The site on this CBS domain-containing protein from Burkholderiales poses an awkward chemical problem. Its mostly helical surface sets a hydrophobic patch among acidic and basic side chains, so a binder has to cover the grease while accommodating charges of both signs. Nothing here was tested at the bench: the structures and all effects on binding are computed predictions.

Target sequence: MTQVAEVMTRGVQSIAPSDTIRRAAELMDELNVGALPVCEGERLKALITDRDIVVRAVSAGKDASCTVQEIASEPVEWCRETDEIESAMQRMEQLQIRRMPVVDSEGKLVGMLALGDIAVYSDGEVSSTIQAISTPSVPDR

The starting point was a 91-residue helical minibinder: SKRLRRYYERVEELFEELIERAKEDDDDDDAREEFEELLARARLRLYLIYLELEDEEYRRIIRRLIRRMGDADAASLEETREAFRELFESQ

Backbone model:
Amino acid sequence: MTQVAEVMTRGVQSIAPSDTIRRAAELMDELNVGALPVCEGERLKALITDRDIVVRAVSAGKDASCTVQEIASEPVEWCRETDEIESAMQRMEQLQIRRMPVVDSEGKLVGMLALGDIAVYSDGEVSSTIQAISTPSVPDR
Amino acid sequence: SKRLRRYYERVEELFEELIERAKEDDDDDDAREEFEELLARARLRLYLIYLELEDEEYRRIIRRLIRRMGDADAASLEETREAFRELFESQ
């Protein structure tokens, strides 16, 4: 049984609810990521995506001083690092979400699970003798 | 500014890839999702350019380009890229 912790991305940069969407967009650009977990301290509160910003802020005419709290999706769907990966996949499919923050037993953010990470893991099970070097084996992200 | 130049360069790279993917005419669900993610990344960088511009006419043009990309195909992406280039070069 494979746990979420074995597949998830660690060391995830977060953003605060009071930060501006400009700051969020700048971080997404700098880190080349499409989503940032929204945390107060270490505690996960929400998720903000590049689509949230484009759709909700630009379409509604909100300016750069708009906060992450105003735009971010709530309630956030999350999973635990000890969850089985197949159960997490089923939840993501049912909820039609592509990314899900991962928390520990205290609700602290410990990672991010993305469908791309799961796809790489699944393809790699058959034969991945040289995967230790970052050789692409799944669709480019 | 330096920031504006950086955003422009990243948007150009993303347009190049978007147009190539749109030309492939791939109905695969995974390919379509990857295209939509790349599209969102490009639209975000256009929004960053919008935030850097001070001229209201240029800001209005960028905002229009961001909205137009919501229904993108290869031909419309080529047109959007060209309009973007003309705007940036007139700076």
């Amino acid at each position: 049984m494979t746990q979420v912790a074995e597949v998830m991305t660690r060391g995830v940069q977060s953003i605060a609810p009071s930060d501006t969407i400009r700051r969020a967009a700048e971080l997404m650009d700098e880190l080349n990521v499409g989503a940032l977990p929204v945390c107060e301290g270490e505690r996960l509160k929400a998720l903000i995506t590049d689509r949230d910003i484009v759709v909700r802020a630009v379409s509604a005419g909100k300016d750069a001083s708009c906060t992450v709290q105003e735009i971010a999706s709530e309630p956030v769907e999350w999973c635990r690092e000890t969850d089985e990966i197949e159960s997490a996949m089923q939840r993501m499919e049912q909820l039609q979400i592509r990314r899900m923050p991962v928390v520990d037993s205290e609700g602290k953010l410990v990672g991010m699970l993305a469908l791309g990470d799961i796809a790489v893991y699944s393809d790699g099970e058959v034969s991945s003798t040289i995967q230790a070097i970052s050789t692409p084996s799944v669709p480019d992200r | 500014s330096k920031r504006l130049r950086r955003y422009y360069e990243r948007v150009e790279e993303l347009f190049e890839e978007l147009i190539e993917r749109a030309k492939e005419d791939d109905d695969d669900d995974d390919a379509r999702e990857e295209f939509e993610e790349l599209l969102a990344r490009a639209r975000l960088r256009l929004y960053l350019i919008y935030l850097e511009l001070e001229d209201e006419e240029y800001r209005r043009i960028i905002r229009r380009l961001i909205r137009r990309m919501g229904d993108a195909d290869a031909a419309s992406l080529e047109e959007t890229r060209e309009a973007f280039r003309e705007l940036f070069e007139s700076q």

Binder helix 2 lay across the target's I21, A25, M28, I53, V54 and V58, with polar contacts on either side. Helix 1 met the target's E26 and D29, and helix 3 reached its V58. A script chose the swaps, always in the binder, and each design was compared with the best so far, which I'll call the working design.

## Design 1: A40→I, L51→M

On helix 2, A40 only grazed the target's D50, R51 and V54, while L51 rested against its R22 and A64. Basically, the pair pushed predicted binding downward, and was dropped. I40 settled against target D50 and R51, M51 kept leucine's partners, and binder E33 stopped packing against target R98. Flexible methionine may have fitted less snugly, but either swap could have been responsible.

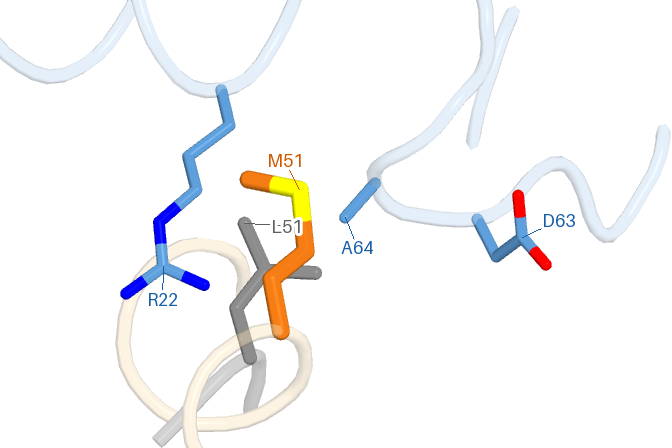
L51→M beside target R22 and A64, with the old side chain gray, the new one orange and target residues blue. Each close-up shows one of several predicted models, with close polar atoms joined by dashes; some don't hold up in repeat predictions, and the text doesn't count them.

## Design 2: E37→F, E52→F

Both helix 2 glutamates formed salt bridges, E37 with the target's R98, R99 and R141, and E52 with its R22. Here's the takeaway: predicted binding deteriorated badly, so the starting design stayed. The model could not place the binder reliably. Putting uncharged rings among those arginines probably cost complementarity, though the two sites could not be judged separately.

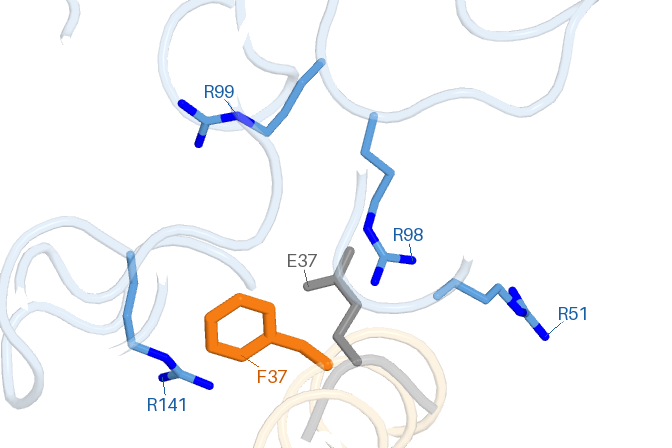
E37→F with target R51, R98, R99 and R141.

## Design 3: E33→K, L51→H

E33, early in helix 2, leaned on target R98 and paired with its charge; L51 touched target R22 and A64. With these swaps, binding dropped, per the model, and neither was kept. K33 hydrogen-bonded to target Q96 instead, while binder E34 took over the R98 bridge. H51 retained the same neighbors, but a polar ring may have covered them less well than leucine.

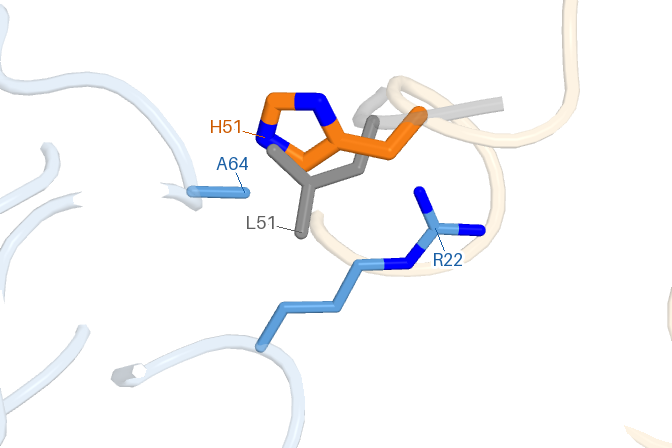
L51→H next to target R22 and A64.

## Design 4: Y47→W, R67→Q

Y47 on helix 2 sat against the target's I21, I53 and V58; R67 on helix 3 just brushed its V58 and S59. Per the model, the pair probably enhanced recognition, and this became the working design. W47 held tyrosine's contacts and added target R22, A25 and A64, while Q67 made no lasting contact. The broader indole plausibly filled the hydrophobic patch better, outweighing lost contacts with target R98 and R99, although it was never tried alone.

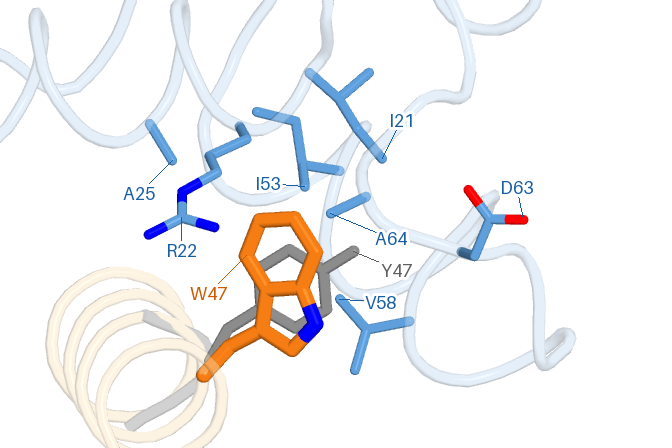
Y47→W among target I21, R22, A25, I53, V58 and A64.

## Design 5: A40→Y, L48→R

A40 now lay against target D50 and R51, and L48, further along helix 2, covered target A25, E26 and D29. Basically, these swaps sent predicted binding steeply downward and were discarded. No dependable pose emerged. Tyrosine may have been too large for alanine's space, or arginine too polar to lie over A25, despite the nearby acids.

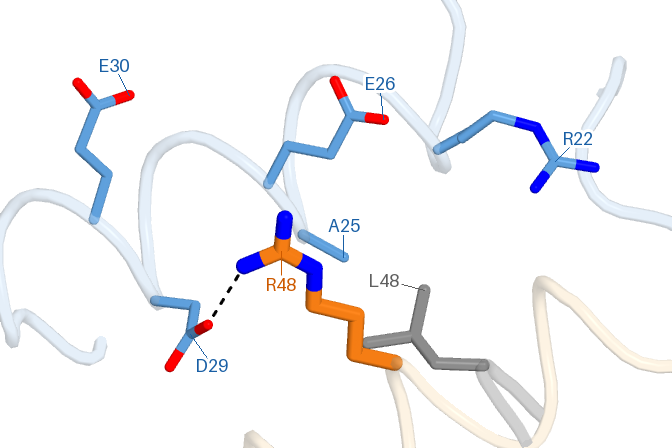
L48→R with target R22, A25, E26 and D29.

## Design 6: A40→F, R45→W

A40 bordered target D50 and R51, while R45 on helix 2 lay along target D29 and made a salt bridge with it. The takeaway was that predicted binding deteriorated severely, leaving design 4 in place. Again the model found no convincing placement. Both designs with a ring at binder position 40 had now failed this way, suggesting limited room, though each carried another substantial change.

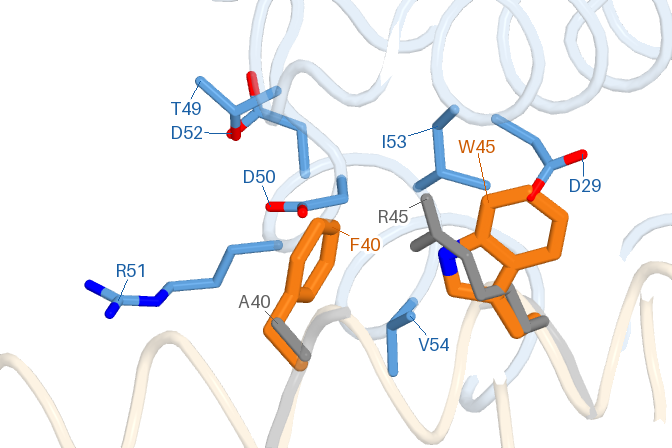
A40→F and R45→W laid onto the earlier design's pose, near target D29, D50, R51 and V54.

## Design 7: L48→A, L51→A

These helix 2 leucines covered adjoining ground, L48 on target A25, E26 and D29, and L51 on target R22 and A64. With both trimmed, modelled binding dropped, and the leucines were retained. The binder took a different pose, with A48 against target I118 and A119, and A51 against target L115. Together, the leucines apparently helped hold it at the original site.

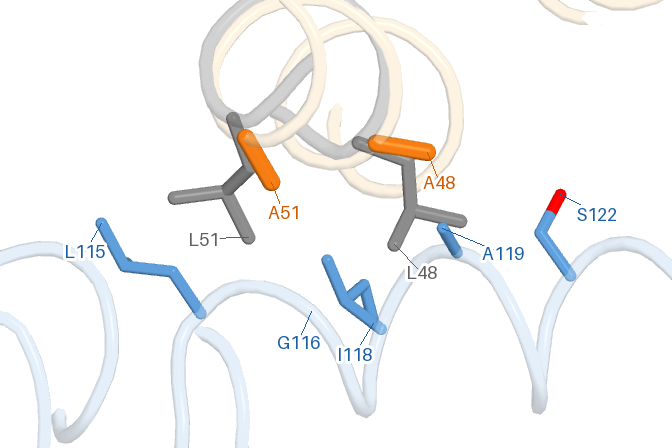
L48→A and L51→A near target L115, I118 and A119, with the old binder laid onto the new pose.

## Design 8: R10→K, E37→D

R10 on helix 1 engaged target D29 through a salt bridge and a backbone hydrogen bond; E37 paired with target R98. Per the model, the combination probably improved recognition, making it the working design. D37 bridged both R51 and R98 on the target, whereas K10 merely skimmed target N32, and binder L48 lost touch with target E26. The shorter acid may have sat better between the arginines, but the swaps were not separated.

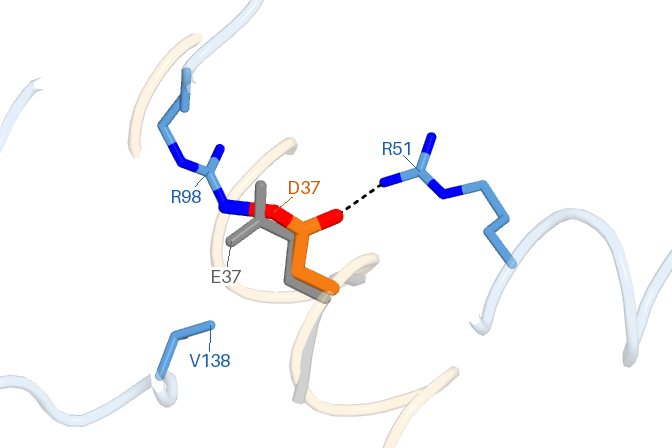
E37→D with target R51 and R98.

## Design 9: D37→R, L38→D

D37 held those bridges to target R51 and R98; its helix 2 neighbor L38 had no consistent target contact. Basically, the pair pushed predicted binding far downward and was rejected. R37 brought positive charge close to target R98, and D38 only grazed target P139. Turning attraction into repulsion was the likeliest cause, although replacing leucine with aspartate could also have unsettled the helix.

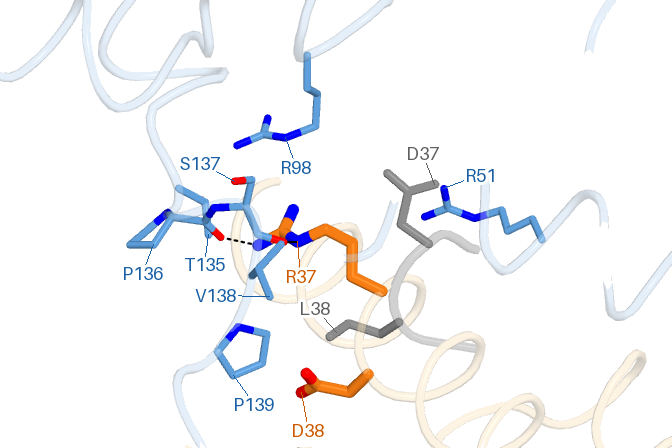
D37→R and L38→D near target R51, R98 and P139.

## Design 10: R63→Y, I66→L

Both helix 3 residues were now marginal, R63 brushing target V58 and G61, and I66 brushing V58. Here the takeaway was that predicted binding held about steady, so design 8 remained. Y63 and L66 made equally faint contact with the same residues, suggesting that this part of helix 3 contributed little.

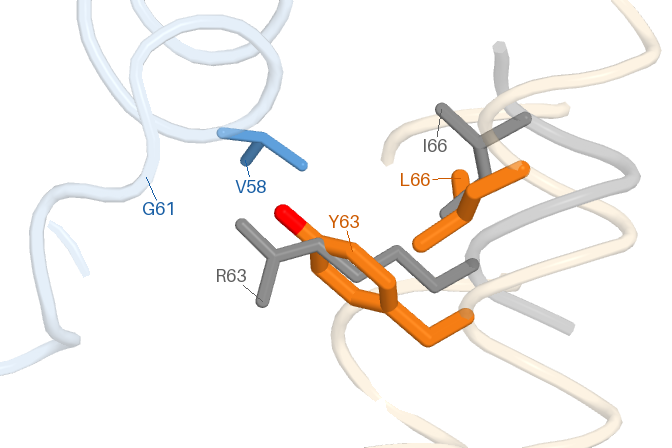
R63→Y and I66→L beside target V58 and G61.

## Design 11: L48→K, L51→F

L48 rested on target A25, and L51 on target R22 and A64. When these swaps were tried, binding dropped sharply, per the model, and both were abandoned. There was no trustworthy pose to inspect. As in design 5, a charged residue had replaced the leucine over a small nonpolar surface, which probably hurt, and phenylalanine may have added crowding.

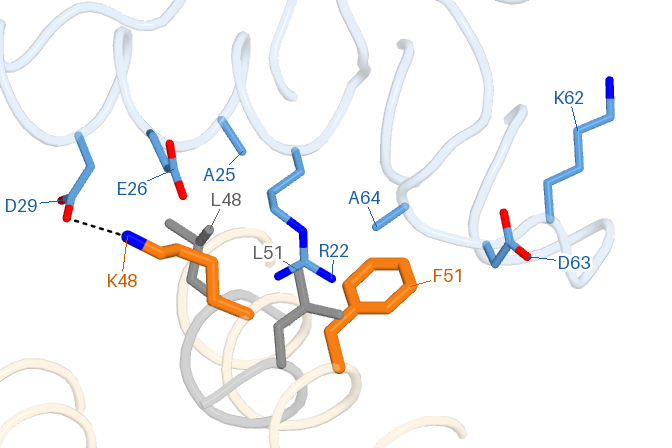
L48→K and L51→F around target R22, A25 and A64.

## Design 12: R21→Y, R41→Y

Binder R21 on helix 1 had no regular contact with the target, while R41 on helix 2 sat near the like-charged target R99. Per the model, the two tyrosines probably impaired recognition greatly, and neither was carried forward. Y21 stayed clear of the target; Y41 hydrogen-bonded to target N32 and leaned on target R141. Those contacts looked reasonable and did not explain the loss.

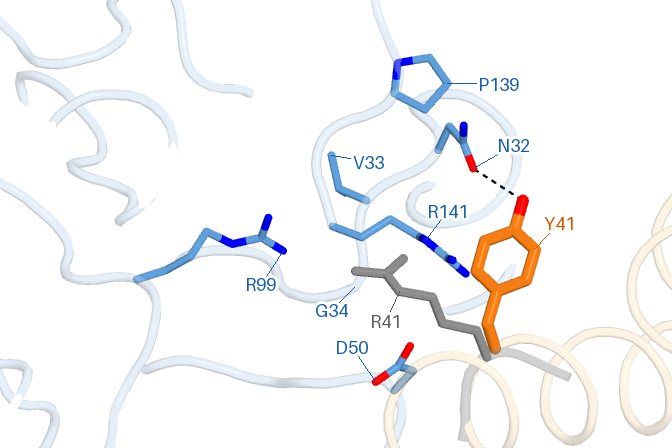
R41→Y with target N32, R99 and R141.

## Design 13: R3→K, E36→D

R3, at the start of helix 1, paired with target E26, and E36 on helix 2 barely reached target R51. Basically, this moved predicted binding almost nowhere, and the working design was unchanged. K3 preserved the salt bridge and D36 remained peripheral, consistent with swaps that conserved charge at the edge of the interface.

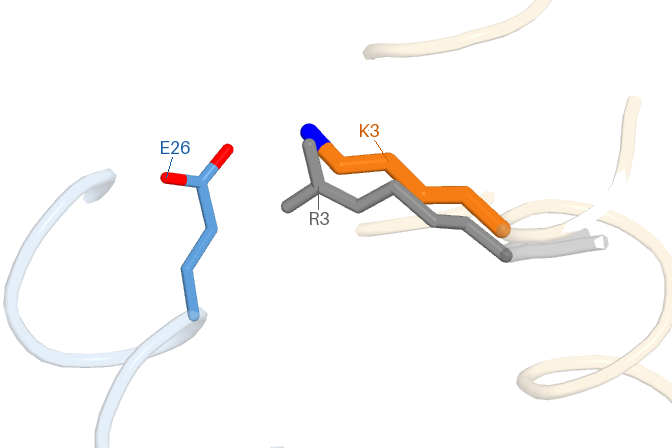
R3→K beside target E26.

## Design 14: A40→I, I62→A

A40 sat against target D50 and R51; I62 on helix 3 made no persistent target contact. The takeaway: predicted binding improved, and this became the working design. I40 extended the packing to target V54, binder R43 gained a hydrogen bond to target S59, and A62 stayed off the interface. Isoleucine plausibly filled space without a ring's bulk. It had also appeared in the unsuccessful design 1, however, so its value may have depended on the accompanying swap or the intervening changes.

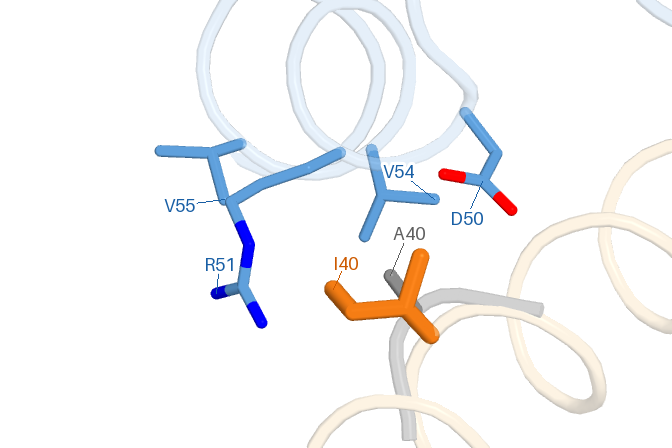
A40→I against target D50, R51 and V54.

## Design 15: E34→S, L51→F

E34 on helix 2 had no stable target partner, and L51 still touched target R22 and A64. With this pair, modelled binding dropped steeply, so design 14 stood. S34 made no lasting contact, and F51 reached leucine's partners, but the pose shifted. The ring may have fitted poorly: every design replacing L51 had lost ground, though always alongside a second swap.

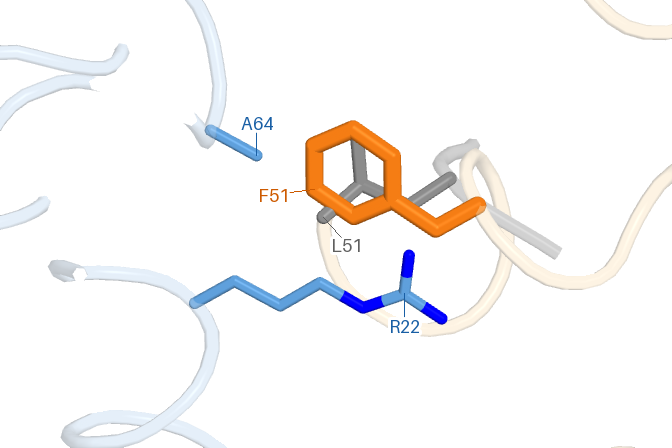
L51→F beside target R22 and A64.

## Design 16: R41→A, E52→K

R41 now only skimmed target D50 and D140. E52 bridged to target R22 but also lay near the acidic target E26. Per the model, the swaps probably left recognition intact, and they were not adopted. A41 grazed D50, K52 had no regular partner, and binder E33 regained its bridge to target R98. Losing an attraction and a repulsion together may have evened out, which also cast suspicion on E37→F in design 2.

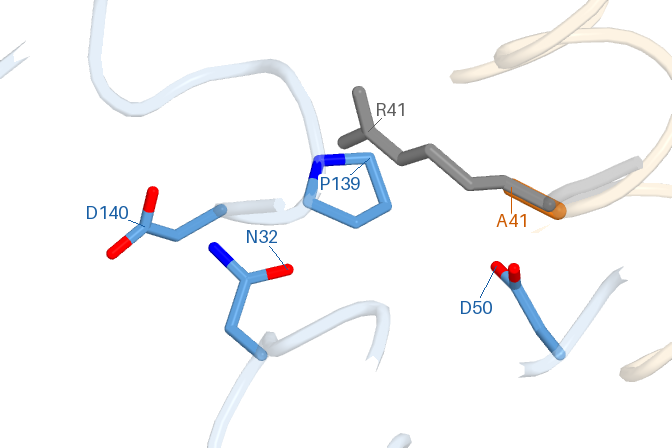
R41→A near target D50 and D140.

## Design 17: R3→Q, R45→E

R3 paired with target E26 while sitting near target R22, and R45 packed and paired with target D29. Basically, the swaps took predicted binding nowhere much, and the working design stayed. Q3 lost steady contact, while E45 still lay against D29 despite their matching charges. These bridges seemed dispensable, perhaps because surrounding water screened the charges.

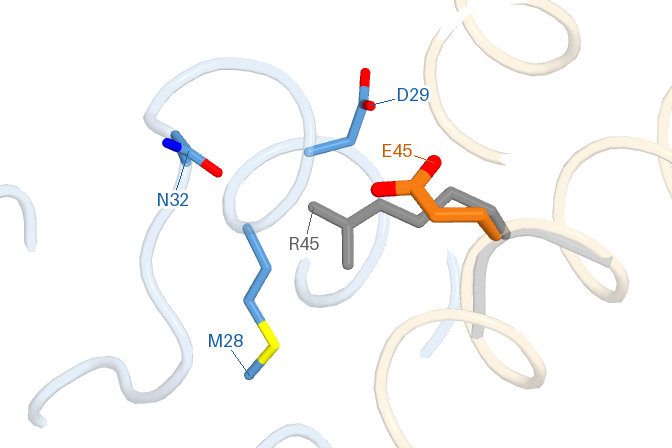
R45→E with target M28, D29 and N32.

## Design 18: L44→R, R45→L

L44, in the middle of helix 2, nestled among target A25, M28, I53 and V54, while R45 engaged target D29. The takeaway was a large deterioration in predicted binding, and the pair was discarded. The pose shifted: R44 kept M28, bridged to target D50 and hydrogen-bonded to the backbone of target V33, while L45 hardly reached D29. Since position 45 had tolerated charge reversal, the loss of L44's hydrophobic packing was the stronger suspect.

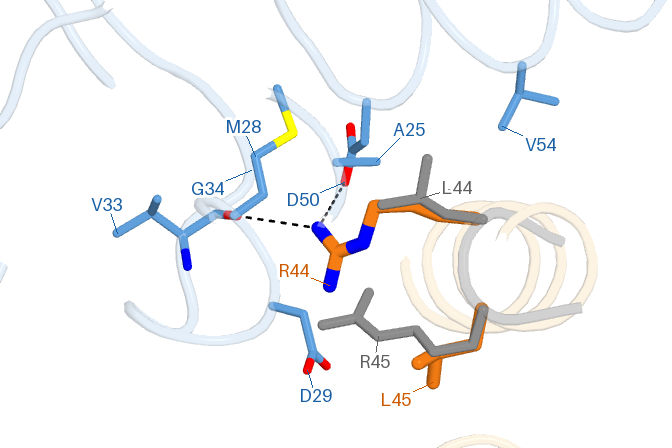
L44→R and R45→L among target A25, M28, D29, V33, D50 and V54.

## Design 19: K10→R, R43→M

K10 now hydrogen-bonded to target N32, and R43 on helix 2 lay on target V54 while hydrogen-bonding to target S59. With these swaps, binding held about steady, per the model, and neither was kept. R10 recovered its bonds to target D29; M43 preserved the V54 packing without the hydrogen bond. Either the changes offset each other or neither mattered much.

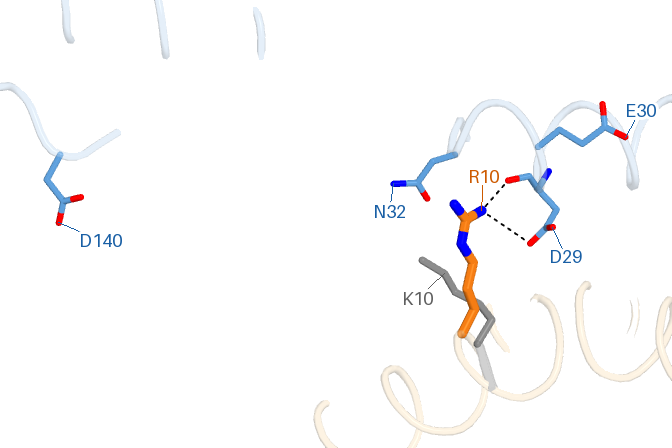
K10→R near target D29 and N32.

## What the target wants

The best overall was design 14, carrying R10→K, E37→D, A40→I, Y47→W, I62→A and R67→Q. Its predicted binding was far better than the starting design's, and the model was confident in its interface.

Final sequence: SKRLRRYYEKVEELFEELIERAKEDDDDDDAREEFEDLLIRARLRLWLIYLELEDEEYRRIARRLIQRMGDADAASLEETREAFRELFESQ

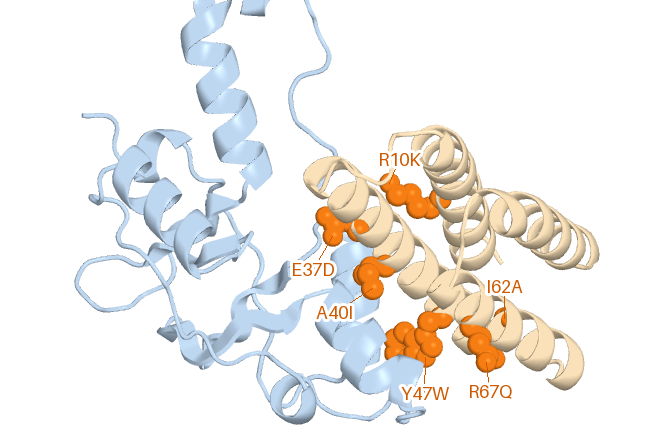
The final complex, with the target pale blue, the binder pale orange and side chains that differ from the start as orange spheres.

The predictions favored a hydrophobic stripe along binder helix 2, though paired swaps made each position's share an inference. That meant isoleucine at 40 reaching target V54, leucine at 44 over A25, M28, I53 and V54, and tryptophan at 47 spanning the patch around I21 and V58. Leucines at 48 and 51 completed it, covering target A25 and the R22/A64 edge respectively. Beside the stripe, the model favored an acid at binder position 37, with aspartate engaging target R51 and R98.

Binder positions 3, 10, 36, 43, 45, 52, 63 and 66 each accepted some change with little predicted cost, so not every salt bridge needed preserving. The predictions argued against rings at 40, positive charge at 44 or 48, an aromatic or basic residue at 37, tyrosines at 21 and 41 together, and any of the tested replacements for L51.